Researcher: What is the target, and where does the binder sit on it?

Modeller: The target is a bacterial chromate reductase. The binder, a 120-residue nanobody, covers a patch of helices, loops and strand residues that includes both ends of the target chain. The structures are predictions, and every binding outcome is computed from their interfaces rather than measured.

Researcher: The target sequence is: MNAASDNNQDIKILAFAGSLRSGSYNKAILRAAKKLAPKSMNIHIFDLEGIPLYNADVEANGDPGRVMEFKEAIRRSDGLLIATPEYNHGVPAVTKNAIDWASRPAKNAPLNEKPVGILGASPGRTGSARGQSQLRQAFEFTNSYCMPQPEILVSLAHKKFDNDGALTDETTRKYLEKYLEALYDWINKFSDQ

The starting nanobody is: QLQLQESGPGLVKPSETLSLTCTVSGGSVANGNKIWGWIRQPPGKGLEWIGHIRYGGSTKYNPSLENRVTISVDTSKNQFSLKLSSVTAADTAVYYCARLARRDLEVVHRGQGTLVTVSS

Folding the sequences together gives this model.
Amino acid sequence: MNAASDNNQDIKILAFAGSLRSGSYNKAILRAAKKLAPKSMNIHIFDLEGIPLYNADVEANGDPGRVMEFKEAIRRSDGLLIATPEYNHGVPAVTKNAIDWASRPAKNAPLNEKPVGILGASPGRTGSARGQSQLRQAFEFTNSYCMPQPEILVSLAHKKFDNDGALTDETTRKYLEKYLEALYDWINKFSDQ
Amino acid sequence: QLQLQESGPGLVKPSETLSLTCTVSGGSVANGNKIWGWIRQPPGKGLEWIGHIRYGGSTKYNPSLENRVTISVDTSKNQFSLKLSSVTAADTAVYYCARLARRDLEVVHRGQGTLVTVSS
């Protein structure tokens, strides 16, 4: 039956980088992802600026305005794309704090049953591998559907972006394109099941 | 486990508004990755799609009904609803709420259905 003529194949992705710094490679990789995304994938980049540290006393008085905006953007999305750096062999405070807020309230949280893609960029050799691994553990508790493969671990990021933050490395561009195709399929997998 | 339960009056007078609510448990209506719909089956006829809604997204209606149909979401109660105005005897049917597949709008989960009779 052709009851709906609209294209239900289009997906909305909420993306954010686990960094507040304007020159972050993780913000840069998200901008590259937005430019490379297939036509059916609409990536909206949310800036975490203005989100306070999670505090249950703050939550009890009502979510702060930026937190309300963040949670609502997650709820409206078909899935998430999170670009995280790695600090001290782990997930950065900014990244984890965003997850902590988005996991609230525990019942019917914005993260519940939400498909998630993770990637990361680092000037070092690991491409935020440990930060990404640590972040995956949080999604076990939030009941989020974190995509297990493929991974994007952009090492030596300072050599792969120009001074304006544009992605210049062709191998990384190709991997990112394939990653976005996989994320599209991942998201659709859960909308039909 | 996702469960859907219809509720509302089983008898509606002609020219009035049919109003039904679907209570969702085992999942959230406030998830843009989900499509929530209403379908009905008039006596002796096949299933008819009424419309559907995505939280934070589009609302679509069957063109034959669109002037009379409103579908909405109440996140605080984890419910979505149907209002069908100016009913006639032709609107007598079993009404189902459902979660629809994104790709082809086929029913993935359905409530048990509720009979609504339009009669004086």

Numbering runs sequentially along each chain, without an antibody scheme. Each round alters the best design so far, the template. What does the first substitution, Gly56Asp in CDR2, do?

Modeller: It gives a poorer predicted binder. The Gly56 backbone hydrogen-bonds to target Lys12, while the aspartate variant cannot be placed reliably on the target. An acid near a lysine might seem attractive, but this spot may need glycine's small size or flexibility.

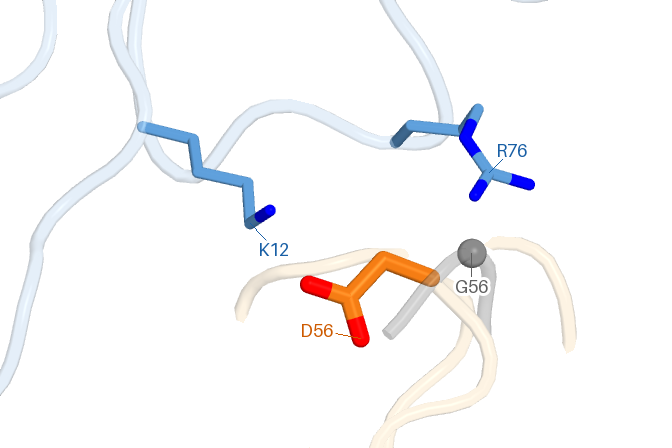
Gly56Asp beside target Lys12 and Arg76, with the old side chain in gray, the new one in orange and target residues in blue. Only one of the repeated predictions is pictured each time, with dashes for its possible hydrogen bonds; the text counts only contacts that most of the models share.

Researcher: What about Gly57Arg in CDR2 with Asp104Asn in CDR3?

Modeller: That design is predicted to bind more tightly and becomes the template. Gly57 has no lasting contact, whereas arginine forms a salt bridge with target Asp78 and lies against target Lys12 despite their shared charge. Binder Arg102 loses its own bridge to that aspartate. Position 104 makes no stable contact either way, so Arg57 is the likelier contributor, though this round cannot separate them.

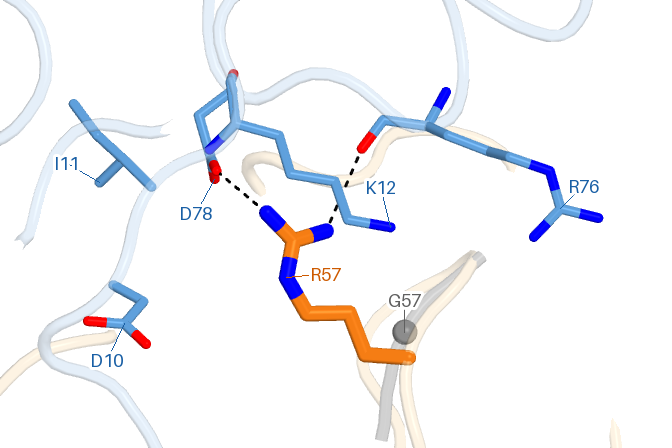
Gly57Arg with target Lys12, Arg76 and Asp78.

Researcher: How does Val108Tyr in CDR3 fare?

Modeller: It is predicted to bind more weakly, so valine stays. Valine rests on target Gln193, and tyrosine reaches target Asp192 too. Some contacts appear elsewhere, but binder Ala101 leaves Asp192 and binder Arg102 loses a backbone hydrogen bond with target Ser191. The larger side chain may disturb the fit around the target's C-terminus.

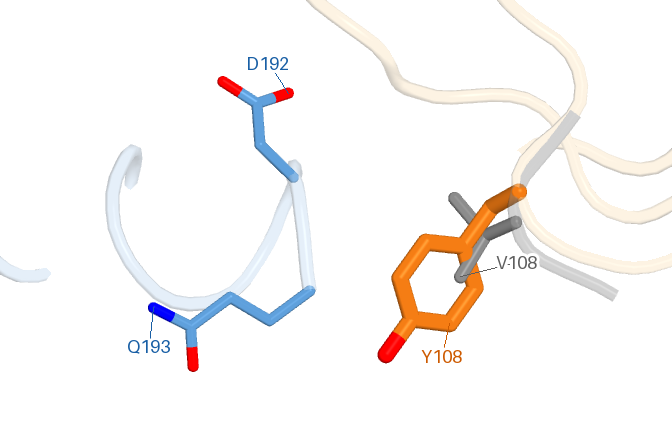
Val108Tyr with target Asp192 and Gln193.

Researcher: And Tyr55Gly in CDR2?

Modeller: The result is a far poorer predicted binder. Tyr55 hydrogen-bonds to target Glu72 and lies across Glu72, Arg75 and Arg76 on a target helix. The glycine variant's placement is uncertain, and with no side chain there it presumably cannot replace that broad contact.

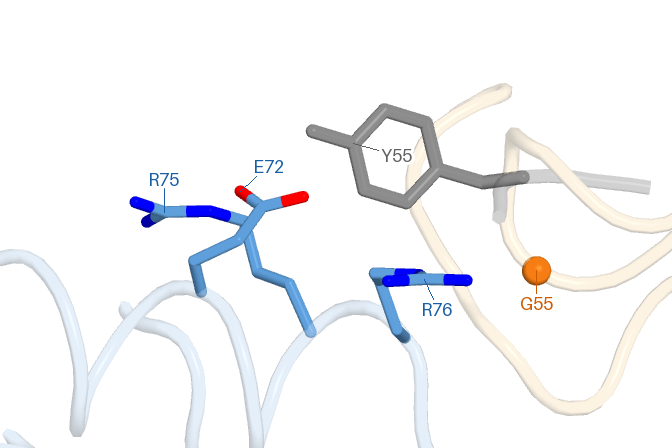
Tyr55Gly with target Glu72, Arg75 and Arg76.

Researcher: What comes of Ser58Asp in CDR2 plus Glu106Arg in CDR3?

Modeller: They make a better predicted binder, and both carry forward. Position 58 has no consistent contact before or after. Glu106 has none either, and Arg106 only grazes target Asp192. Replacing a negative charge with a positive one near that acid may help, but the contacts explain little here.

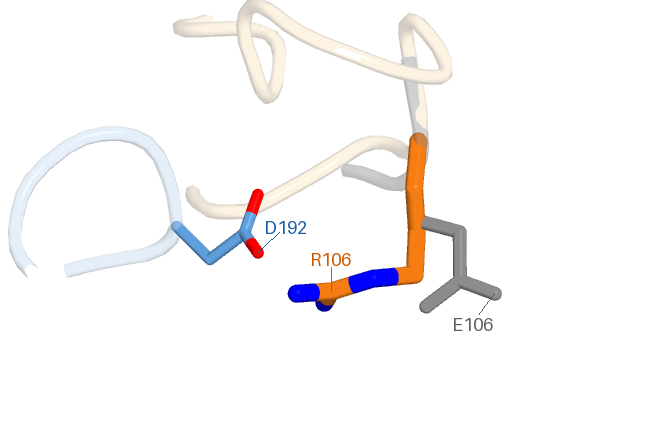
Glu106Arg with target Asp192.

Researcher: Suppose CDR2 takes Arg57Ala and Thr59Ala.

Modeller: The nanobody is then predicted to bind more weakly. Arg57 bridges to target Asp78 and hydrogen-bonds to the backbone of target Arg76, while alanine merely brushes target Lys12. Neither residue at 59 engages the target steadily, so losing the arginine is the probable cause.

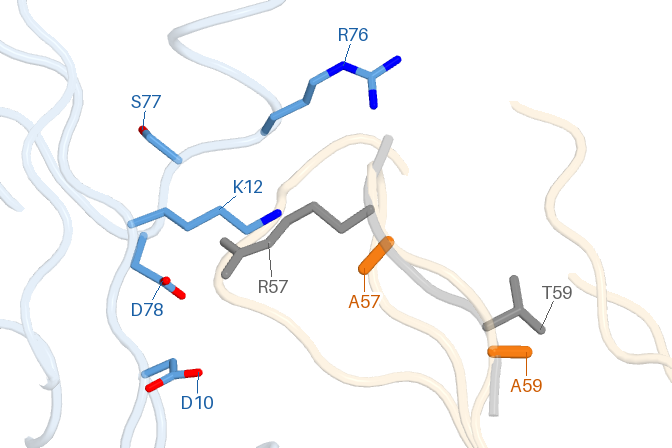
Arg57Ala and Thr59Ala with target Lys12, Arg76 and Asp78.

Researcher: And Arg57Ser together with Arg103Ser in CDR3?

Modeller: This pair gives a poorer predicted binder than the template. Ser57 hydrogen-bonds to target Lys12 but lacks the bridge to target Asp78. Ser103 hydrogen-bonds to target Asp192, giving up arginine's contacts with target Asn8 and Asn188. Short polar side chains seem not to replace the arginines' reach and charge, though each one's share is unknown.

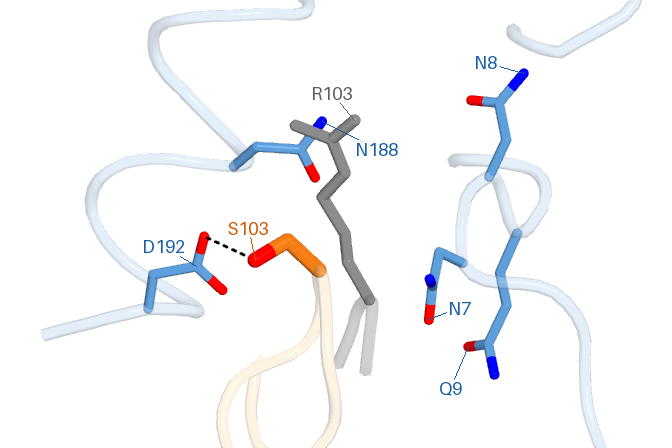
Arg103Ser with target Asn8, Asn188 and Asp192.

Researcher: What happens with Arg57Glu and, in CDR3, Ala101Val?

Modeller: The design is predicted to bind much more weakly. Glu57 forms a salt bridge with target Lys12 but loses arginine's links to target Arg76 and Asp78, and the aspartate may repel it. Val101 sits against target Asp192 as alanine does, so its contacts show no obvious cost.

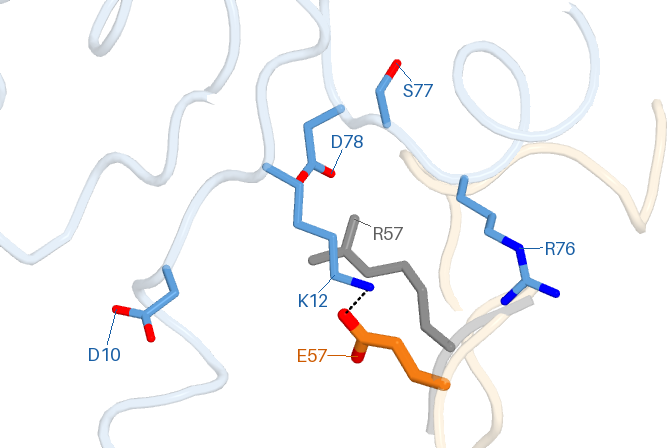
Arg57Glu with target Lys12, Arg76 and Asp78.

Researcher: How about Arg57Pro with Leu105Asn in CDR3?

Modeller: A poorer predicted binder results, and the template stands. Proline keeps none of arginine's contacts. Leu105 only skims target Met1, Ala4 and Asn8, whereas asparagine hydrogen-bonds to Asn8, which apparently does not make up the difference.

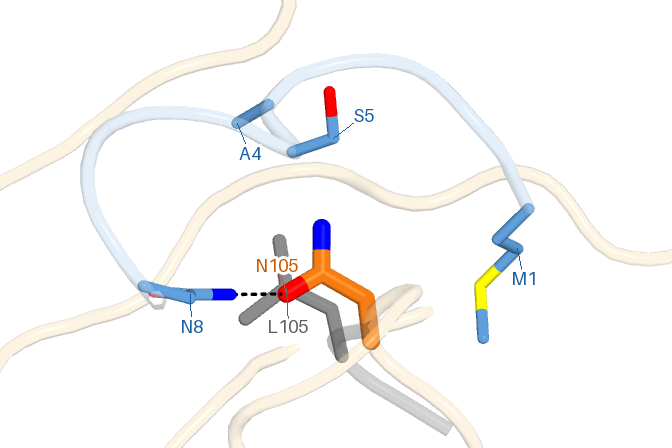
Leu105Asn with target Met1, Ala4 and Asn8.

Researcher: What do Ala30Thr in CDR1 and Asn104Ser in CDR3 give?

Modeller: They give a design predicted to bind more weakly. Thr30 turns a faint contact with target Arg75 into a hydrogen bond, and Ser104 bonds to target Asp192 where asparagine has no stable partner. These gains do not explain the outcome, which shows that added hydrogen bonds need not improve a prediction.

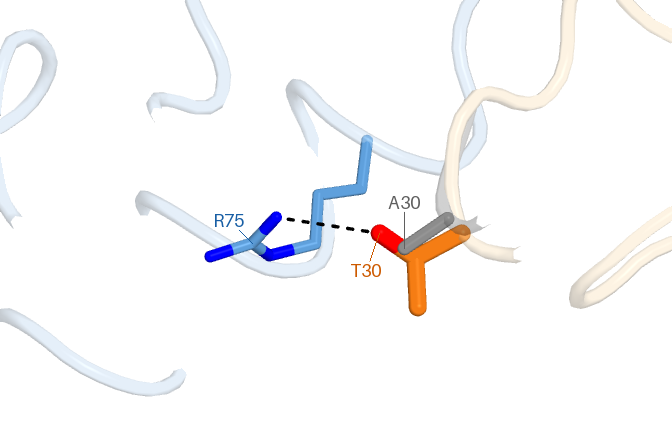
Ala30Thr with target Arg75.

Researcher: And Ser28Thr in CDR1?

Modeller: This is a better predicted binder and the new template. Serine simply rests against target Asn108. Threonine keeps that contact, hydrogen-bonds to target Asn108 and Asn112, and bonds through its backbone to target Glu113, although binder Lys34 loses its salt bridge there. The branched side chain may hold the hydroxyl in a useful orientation against this target loop.

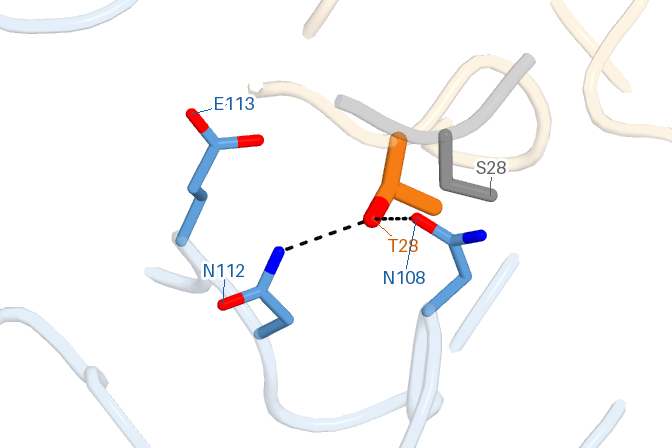
Ser28Thr with target Asn108, Asn112 and Glu113.

Researcher: What is the effect of Tyr55Trp in CDR2?

Modeller: With tryptophan, the nanobody is predicted to bind more weakly. The ring still covers target Glu72, Arg75 and Arg76, but the hydrogen bond to Glu72 disappears, as does binder Thr28's bond to target Glu113. Alongside the larger loss with glycine, this suggests that both tyrosine's ring and its hydroxyl matter.

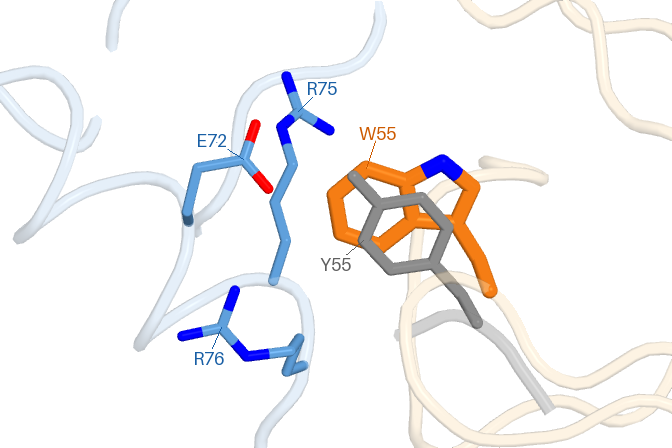
Tyr55Trp with target Glu72, Arg75 and Arg76.

Researcher: How does the round with Arg99Tyr and Val108Gly, both in CDR3, turn out?

Modeller: It yields a poorer predicted binder. Tyr99 preserves the hydrogen bond to the backbone of target Gln193 and also leans on that residue. Gly108 loses valine's light contact with the target's C-terminus, and binder Ala101 and Tyr55 lose some packing. A more flexible loop could be responsible, but neither substitution is isolated.

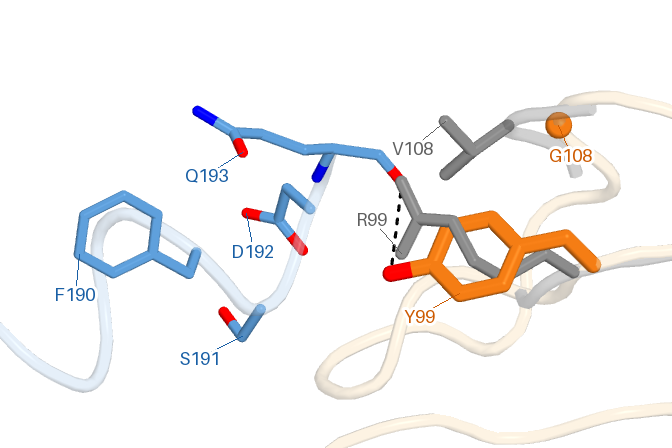
Arg99Tyr and Val108Gly with target Asp192 and Gln193.

Researcher: What about Arg57Glu by itself?

Modeller: It is predicted to bind more weakly. Glutamate again pairs with target Lys12 at the expense of the bonds to target Arg76 and Asp78, supporting the idea that this position is better spent on those partners. The drop is smaller than when Ala101Val accompanies it, but the templates differ, so valine cannot be blamed with certainty.

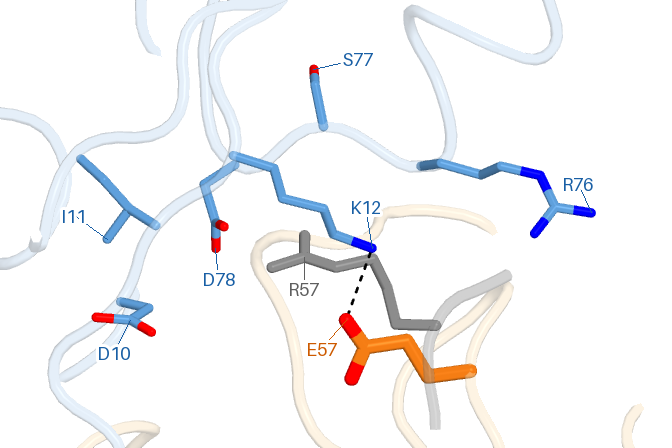
Arg57Glu with target Asp10, Lys12, Arg76 and Asp78.

Researcher: What follows from Arg102Tyr and Arg106Tyr, both in CDR3?

Modeller: Together they make a far poorer predicted binder. Arg102 hydrogen-bonds to target Asn8, Asn188, Ser191 and Asp192, linking both ends of the target chain. Tyr102 retains only its backbone's bond to target Asp192 and rests on target Gln9. Tyr106 loses arginine's bond to the backbone of that same aspartate. The lost network probably matters, but the two effects cannot be separated.

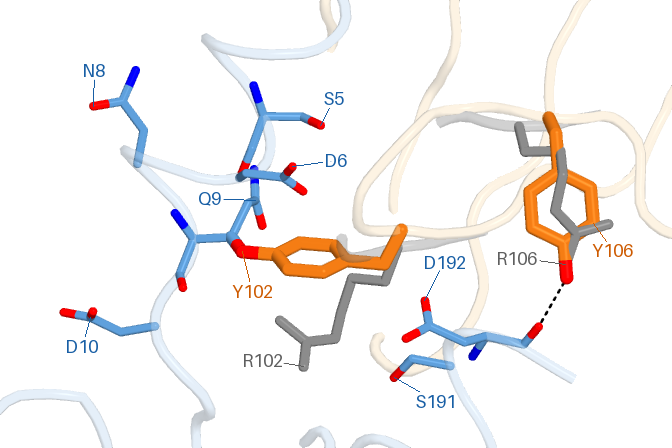
Arg102Tyr and Arg106Tyr with target Asn8, Gln9, Ser191 and Asp192.

Researcher: And Arg54Lys in CDR2 with Val108Ile in CDR3?

Modeller: Predicted binding is about the same, and the template is kept. Lysine preserves arginine's salt bridge with target Asp78, suggesting that either positive side chain can serve. Isoleucine lies more fully against target Asp192 and Gln193 than valine does, while binder Arg103 loses its bridge to Asp192 and binder Lys34 regains one with target Glu113. Gains and losses may cancel.

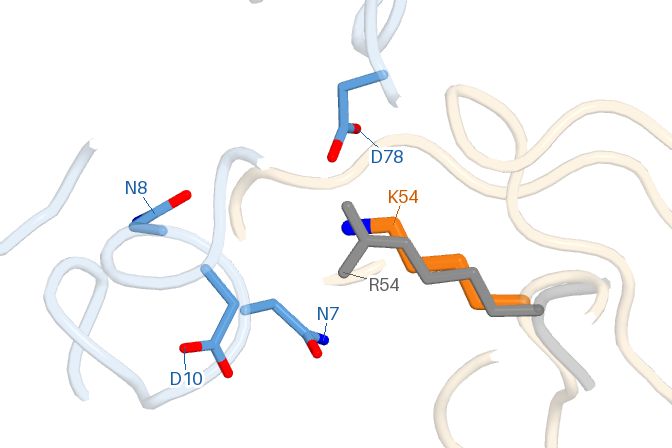
Arg54Lys with target Asp10 and Asp78.

Researcher: Which design is best overall?

Modeller: The best design carries Ser28Thr, Gly57Arg, Ser58Asp, Asp104Asn and Glu106Arg. It is predicted to bind far more tightly than the start, with a confidently modelled interface.

Its sequence is: QLQLQESGPGLVKPSETLSLTCTVSGGTVANGNKIWGWIRQPPGKGLEWIGHIRYGRDTKYNPSLENRVTISVDTSKNQFSLKLSSVTAADTAVYYCARLARRNLRVVHRGQGTLVTVSS

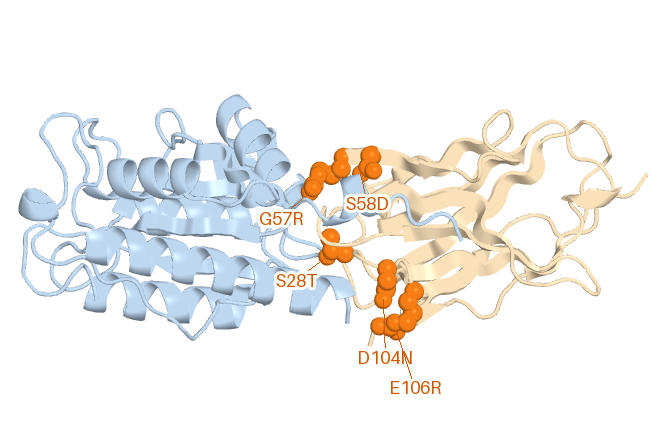
The final complex, with the target in pale blue, the binder in pale orange and side chains that differ from the start as orange spheres.

Researcher: What does this target want from a binder?

Modeller: In CDR2, the predictions favor tyrosine at 55 against the target helix bearing Glu72, glycine at 56, and positive side chains facing target Asp78: arginine at 57, and arginine or apparently lysine at 54. In CDR1, they favor threonine at 28, bonding to the target loop around Asn108. In CDR3, they favor arginines at 102, 103 and 106 around the target's acidic C-terminus, though that evidence comes from paired substitutions.

They disfavor acids at binder positions 56 and 57, removing or enlarging the ring at 55, tyrosine at 108, and trading the interface arginines for short or aromatic side chains, even when the replacement forms a new hydrogen bond.